The target is the acyl carrier protein AcpXL from Pseudomonadota.

Target sequence: MTEEDIRAVFINELVKIAPDLDAQDIGEDERLQDDLGLDSMDILNLVAALHKAFGVSIPEPDYPKIATTRLAVSYLQEMQA

Starting antibody Fv, numbered sequentially along each chain: VH: QVQLQESGPGLVAPSQSLSITCTVSGFSRTVSGVNWVRQPPGKGLEWLGMILAKDKTRYNSALKSRLSISKDNSKSQVFLKMNSLHTDDTARYYCARGPDRILDYWGQGTTLTVSS VL: DIVLTQSPASLSASVGETVTITCRASGNIDSFLAWYQQKQGKSPQLLVYSASSLEDGVPSRFSGSGSGTQYSLKINSLQPEDFGSYYCQHYNSYPYTFGGGTKLEIK

All structures and effects on binding here are computational predictions, not measurements.

## Step 1: H:R101L + L:Y94R

H: and L: mark the antibody's heavy and light chains; unprefixed residues belong to the target. H:Arg101, in CDR-H3, forms a salt bridge with Asp35 and lies near the like-charged Arg31. L:Tyr94, in CDR-L3, hydrogen-bonds to the same aspartate.

Replacing both is expected to hurt badly, and the model finds no reliable placement for the antibody. Disturbing Asp35's partners together may be the cause, though the mutations cannot be judged separately. The starting design remains the parent.

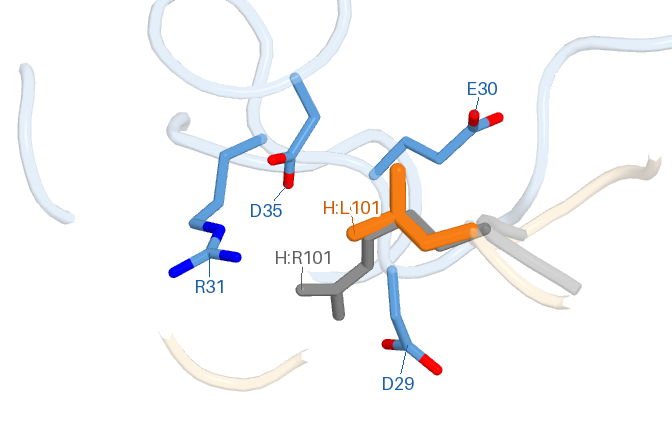
H:R101L beside the target's Asp29, Glu30, Arg31 and Asp35, with the old side chain gray, the new one orange and target residues blue. In every panel, a dashed line is a polar contact in that particular model; some don't hold up in repeat predictions, and the text doesn't count them.

## Step 2: H:S28D

H:Ser28, in CDR-H1, hydrogen-bonds to Asp22. With aspartate here, the prediction is about level, so the parent stays.

The hydrogen bond gives way to neighboring negative charges, and H:Phe27 loses contact with Gln24. The tolerance suggests that the serine's bond contributes little.

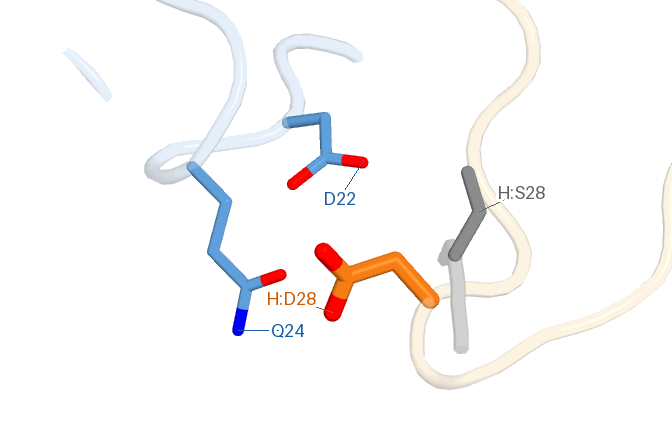
H:S28D with the target's Asp22 and Gln24.

## Step 3: H:T30Y + L:Y94G

H:Thr30, in CDR-H1, rests against Asp20 and hydrogen-bonds to its backbone, while L:Tyr94 bonds to Asp35. The double mutant comes out behind in the prediction and is dropped.

Its binding arrangement is too uncertain to read. Tyrosine may be too bulky for the threonine's place, and glycine has no side chain to offer Asp35; either could matter.

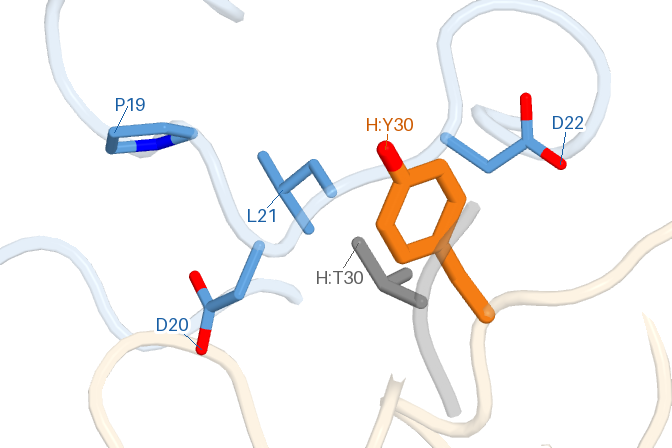
H:T30Y near the target's Pro19, Asp20, Leu21 and Asp22.

## Step 4: H:G33K

H:Gly33, in CDR-H1, has no consistent contact with the target. Lysine here is expected to help, and this variant becomes the parent.

H:Lys33 forms salt bridges with Asp25 and Glu30, bonds to the Asp25 backbone and lies against Glu30. A long, positive side chain probably suits this acidic loop because it reaches carboxylates that glycine leaves unused. That seems to outweigh small losses at H:Phe27 and H:Asp100.

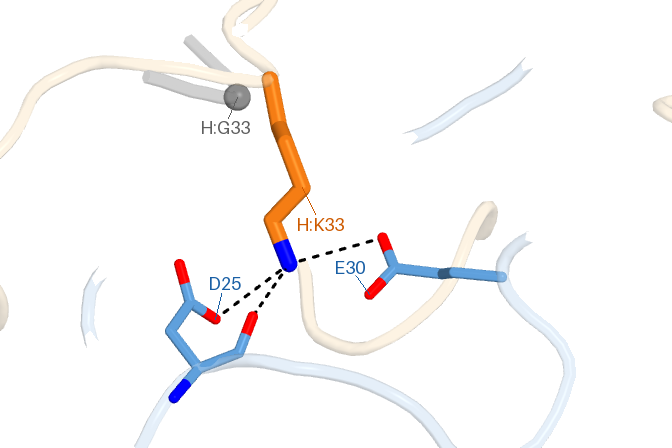
H:G33K with the target's Asp25 and Glu30.

## Step 5: H:P99H + H:R101Q

Both positions are in CDR-H3, where H:Pro99 only grazes Asp25 and H:Arg101 pairs with Asp35. The combination is expected to hurt and is not kept.

Histidine meets Gly27, glutamine lies against Glu30 and Asp35, and a few contacts appear elsewhere, but the Asp35 salt bridge is gone. Lost charge is a plausible cause, although removing proline could also loosen the loop.

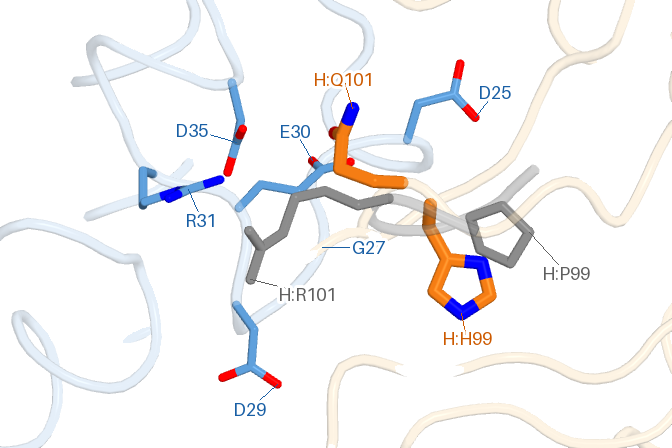
H:P99H + H:R101Q with the target's Asp25, Gly27, Glu30, Arg31 and Asp35.

## Step 6: H:K33I

H:Lys33 links Asp25 and Glu30 through salt bridges. The isoleucine variant falls far behind the parent in the prediction and is discarded.

No dependable complex emerges. A branched hydrocarbon cannot pair with carboxylates, which likely makes it a poor fit here.

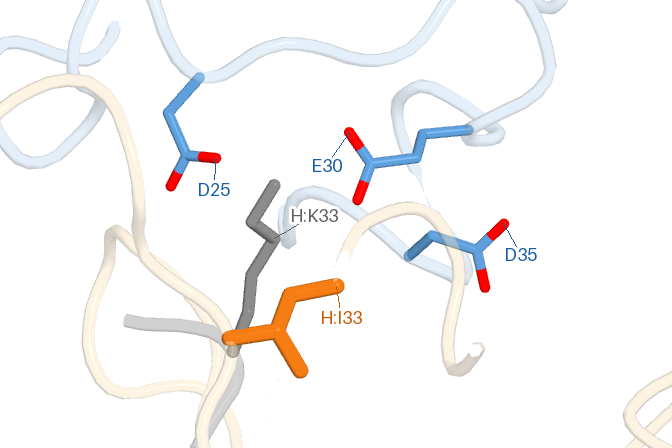
H:K33I laid onto the parent's pose, near the target's Asp25, Glu30 and Asp35.

## Step 7: H:S32P

In the current parent, H:Ser32 of CDR-H1 just brushes Asp20. Proline comes out ahead in the prediction and is carried forward.

Its ring settles against Asp25, the backbone of neighboring H:Lys33 gains a hydrogen bond to that residue, and H:Phe27 now touches Asp22 and Gln24. H:Ser28 and H:Lys54 give up some packing. Because proline restricts the backbone, it may hold the loop in a shape that presents the lysine well.

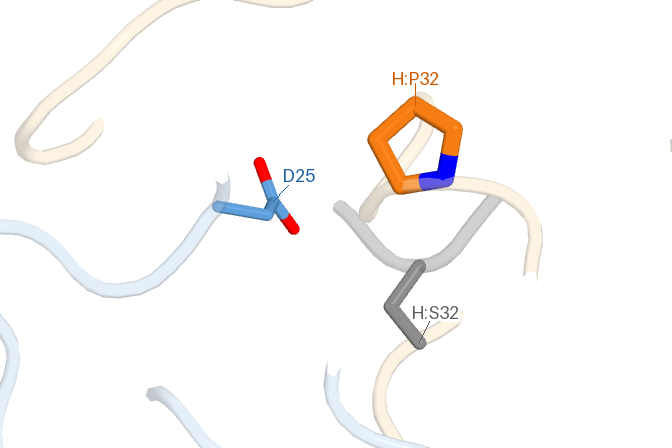
H:S32P with the target's Asp25, the old binder laid onto the new pose.

## Step 8: H:L52I + L:E55A

H:Leu52, in CDR-H2, sits against Asp35, while L:Glu55, in CDR-L2, makes no steady contact. Together the mutations are expected to help, and both enter the parent.

The contacts do not explain why: isoleucine only skims Asp20 and the stretch from Asp34 to Gly37, and alanine has no regular partner. Removing a negative charge may suit this acidic target, but neither mutation is tested alone.

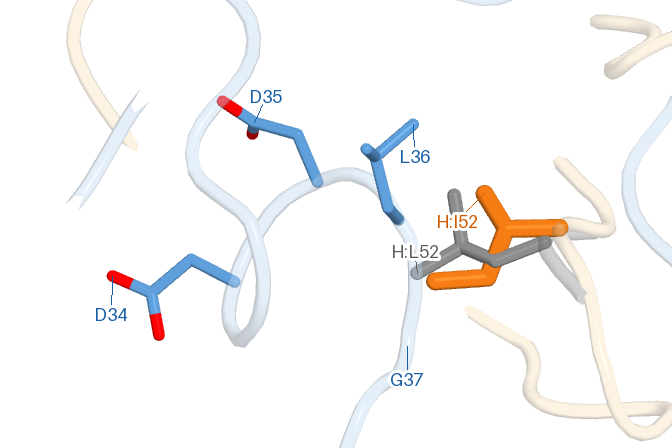
H:L52I beside the target's Asp34, Asp35, Leu36 and Gly37.

## Step 9: H:K33G + H:R101K

H:Lys33 pairs with Asp25 and Glu30 and now also touches Leu36; H:Arg101 pairs with Asp35. Changing both is expected to hurt considerably, so the parent stands.

H:Lys101 preserves the Asp35 salt bridge and adds a bond to the Asp29 backbone. Glycine loses its hold on the target, and H:Phe27 and H:Arg29 shed contacts too. Given step 4, losing H:Lys33 is the likelier cause, but a cost from H:R101K cannot be excluded.

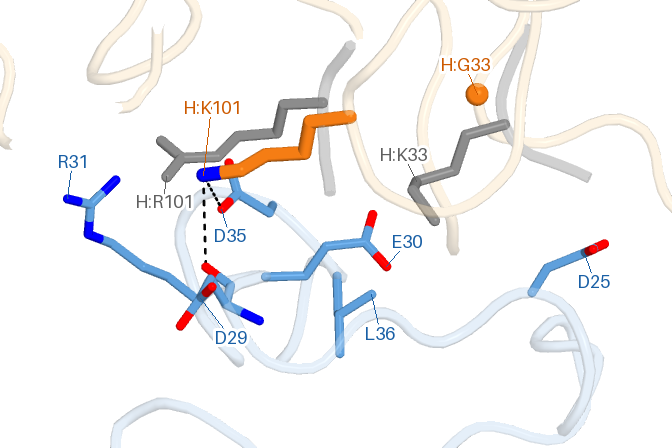
H:K33G + H:R101K with the target's Asp25, Asp29, Glu30, Asp35 and Leu36.

## Step 10: H:D100T

H:Asp100, in CDR-H3, lies against Gly27 and Asp29 and hydrogen-bonds to the backbone of Glu28, Asp29 and Glu30, despite the negative charges nearby. Threonine comes out far behind in the prediction and is rejected.

It makes only glancing contact with Gly27 and Glu30. A carboxylate is a good acceptor for a run of backbone NH groups, and that fit apparently matters more than the charge repulsion.

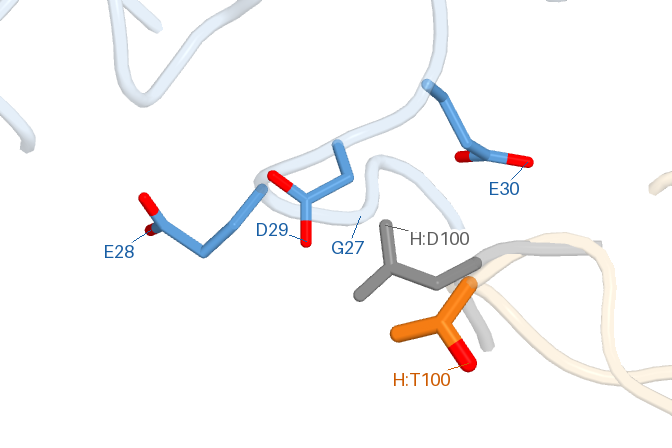
H:D100T with the target's Gly27, Glu28, Asp29 and Glu30.

## Step 11: H:K33N

This step swaps H:Lys33, the partner of Asp25, Glu30 and Leu36, for a shorter, neutral amide. The change is expected to hurt greatly and is not adopted.

Asparagine scarcely reaches Asp25, Glu30 or Asp35, and H:Asp100 loses its packing against Asp29. Polarity alone seems insufficient: like glycine and isoleucine, asparagine lacks lysine's reach and charge.

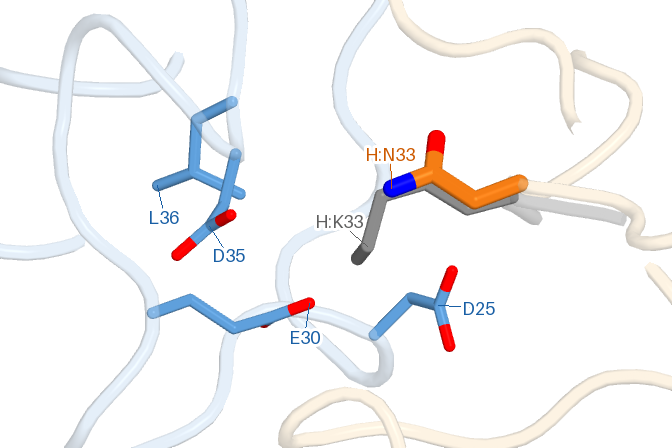
H:K33N with the target's Asp25, Glu30, Asp35 and Leu36.

## Step 12: H:R101Y

Here H:Arg101, with its Asp35 salt bridge, is replaced on its own. The prediction puts tyrosine far behind, and arginine stays.

The ring lies against Glu30 and Asp35, and the residue bonds to the Asp35 backbone. However, the salt bridge disappears, as does one between H:Lys54 and Asp39. Packing seems a poor substitute for positive charge, consistent with the leucine and glutamine variants.

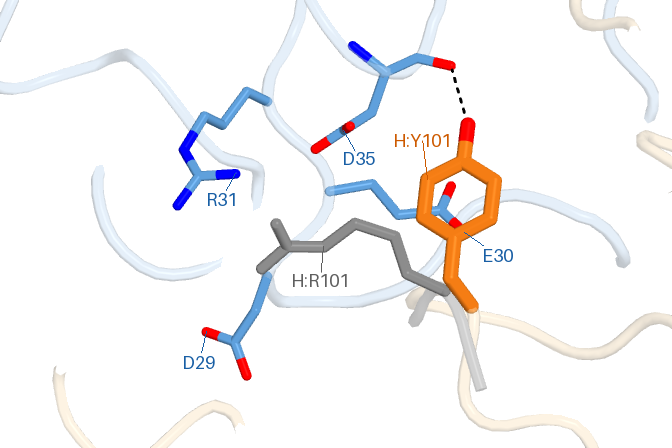
H:R101Y with the target's Asp29, Glu30, Arg31 and Asp35.

## Step 13: L:Y94R

L:Tyr94 hydrogen-bonds to Asp35, and this time it changes alone. Arginine is expected to hurt, leaving the parent in place.

It forms salt bridges with Asp34 and Asp35 and bonds to the Asp34 backbone, while L:Asn92 loses its backbone bond to Arg31. These contacts do not clearly explain the decline. With H:Arg101 already serving Asp35, another positive charge may add little.

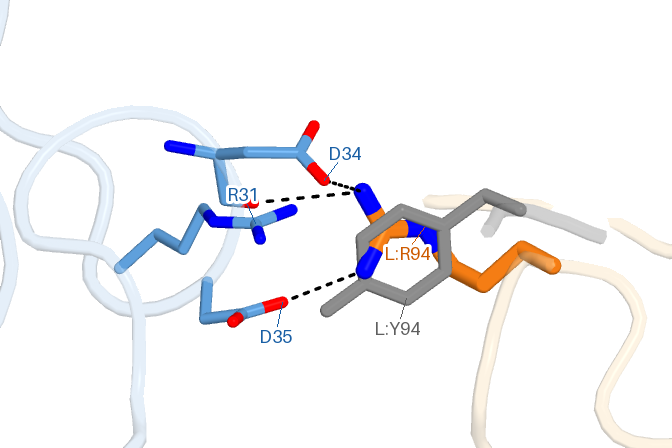
L:Y94R with the target's Arg31, Asp34 and Asp35.

## Step 14: H:R29L + H:V31I

In CDR-H1, H:Arg29 hydrogen-bonds to the backbone of Pro19 and Leu21, and H:Val31 lightly touches Asp20. This pair lands far behind in the prediction and is set aside.

The antibody shifts on the target. Isoleucine meets Leu21, but leucine finds no stable contact, and H:Phe27, H:Thr30 and H:Pro32 all lose interactions. Either the missing hydrogen bonds or the added bulk could be unseating the loop.

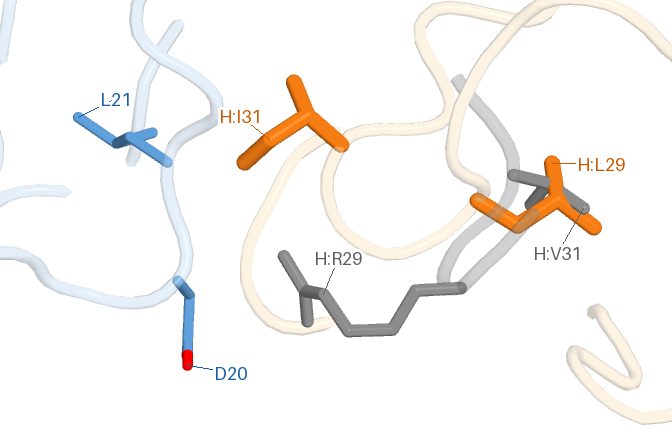
H:R29L + H:V31I with the target's Asp20 and Leu21, the old binder laid onto the new pose.

## Step 15: H:T30A

H:Thr30 packs against Asp20 and bonds to its backbone. Trimming it to alanine is expected to hurt, so threonine is retained.

Alanine still touches Asp20 but lacks the hydroxyl for that bond, and H:Arg29 lets go of Pro19 and Leu21. The small polar side chain probably helps position its neighbor as well.

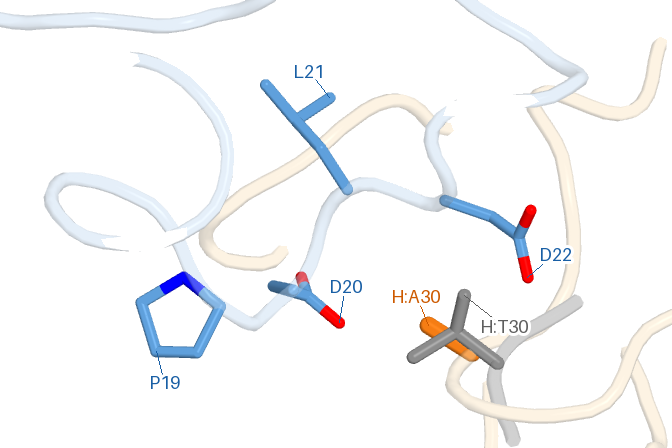
H:T30A with the target's Pro19, Asp20, Leu21 and Asp22.

## The resulting design

The best design is the one from step 8, carrying H:S32P + H:G33K + H:L52I + L:E55A. It comes out far ahead of the start in the prediction, with a confidently modelled interface.

Final sequence: VH: QVQLQESGPGLVAPSQSLSITCTVSGFSRTVPKVNWVRQPPGKGLEWLGMIIAKDKTRYNSALKSRLSISKDNSKSQVFLKMNSLHTDDTARYYCARGPDRILDYWGQGTTLTVSS VL: DIVLTQSPASLSASVGETVTITCRASGNIDSFLAWYQQKQGKSPQLLVYSASSLADGVPSRFSGSGSGTQYSLKINSLQPEDFGSYYCQHYNSYPYTFGGGTKLEIK

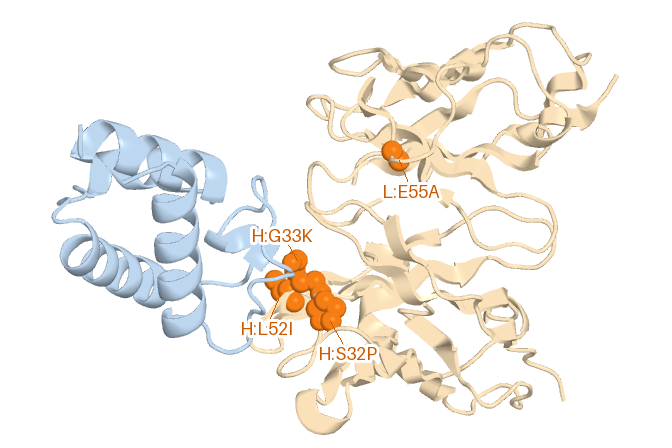
The whole final complex, with the target pale blue, the binder pale orange and side chains that differ from the start as orange spheres.

## What AcpXL wants from a binder

The predictions favor long, positive side chains at particular spots on this acidic surface: lysine at H:33 for Asp25 and Glu30, and arginine at H:101 for Asp35. H:Lys54, H:Lys71 and H:Arg97 also form modelled salt bridges, though no step tests them.

They also favor hydrogen bonds to the target's loop backbone, from aspartate at H:100, threonine at H:30 and, less certainly, arginine at H:29. Proline at H:32 appears to support the key lysine, and tyrosine is preferred at L:94.

Avoid neutral replacements at H:33 and H:101, and avoid choosing mutations by charge alone. Removing the acid at H:100 and adding a base at L:94 both look sensible against a negative target, yet both are predicted to weaken binding.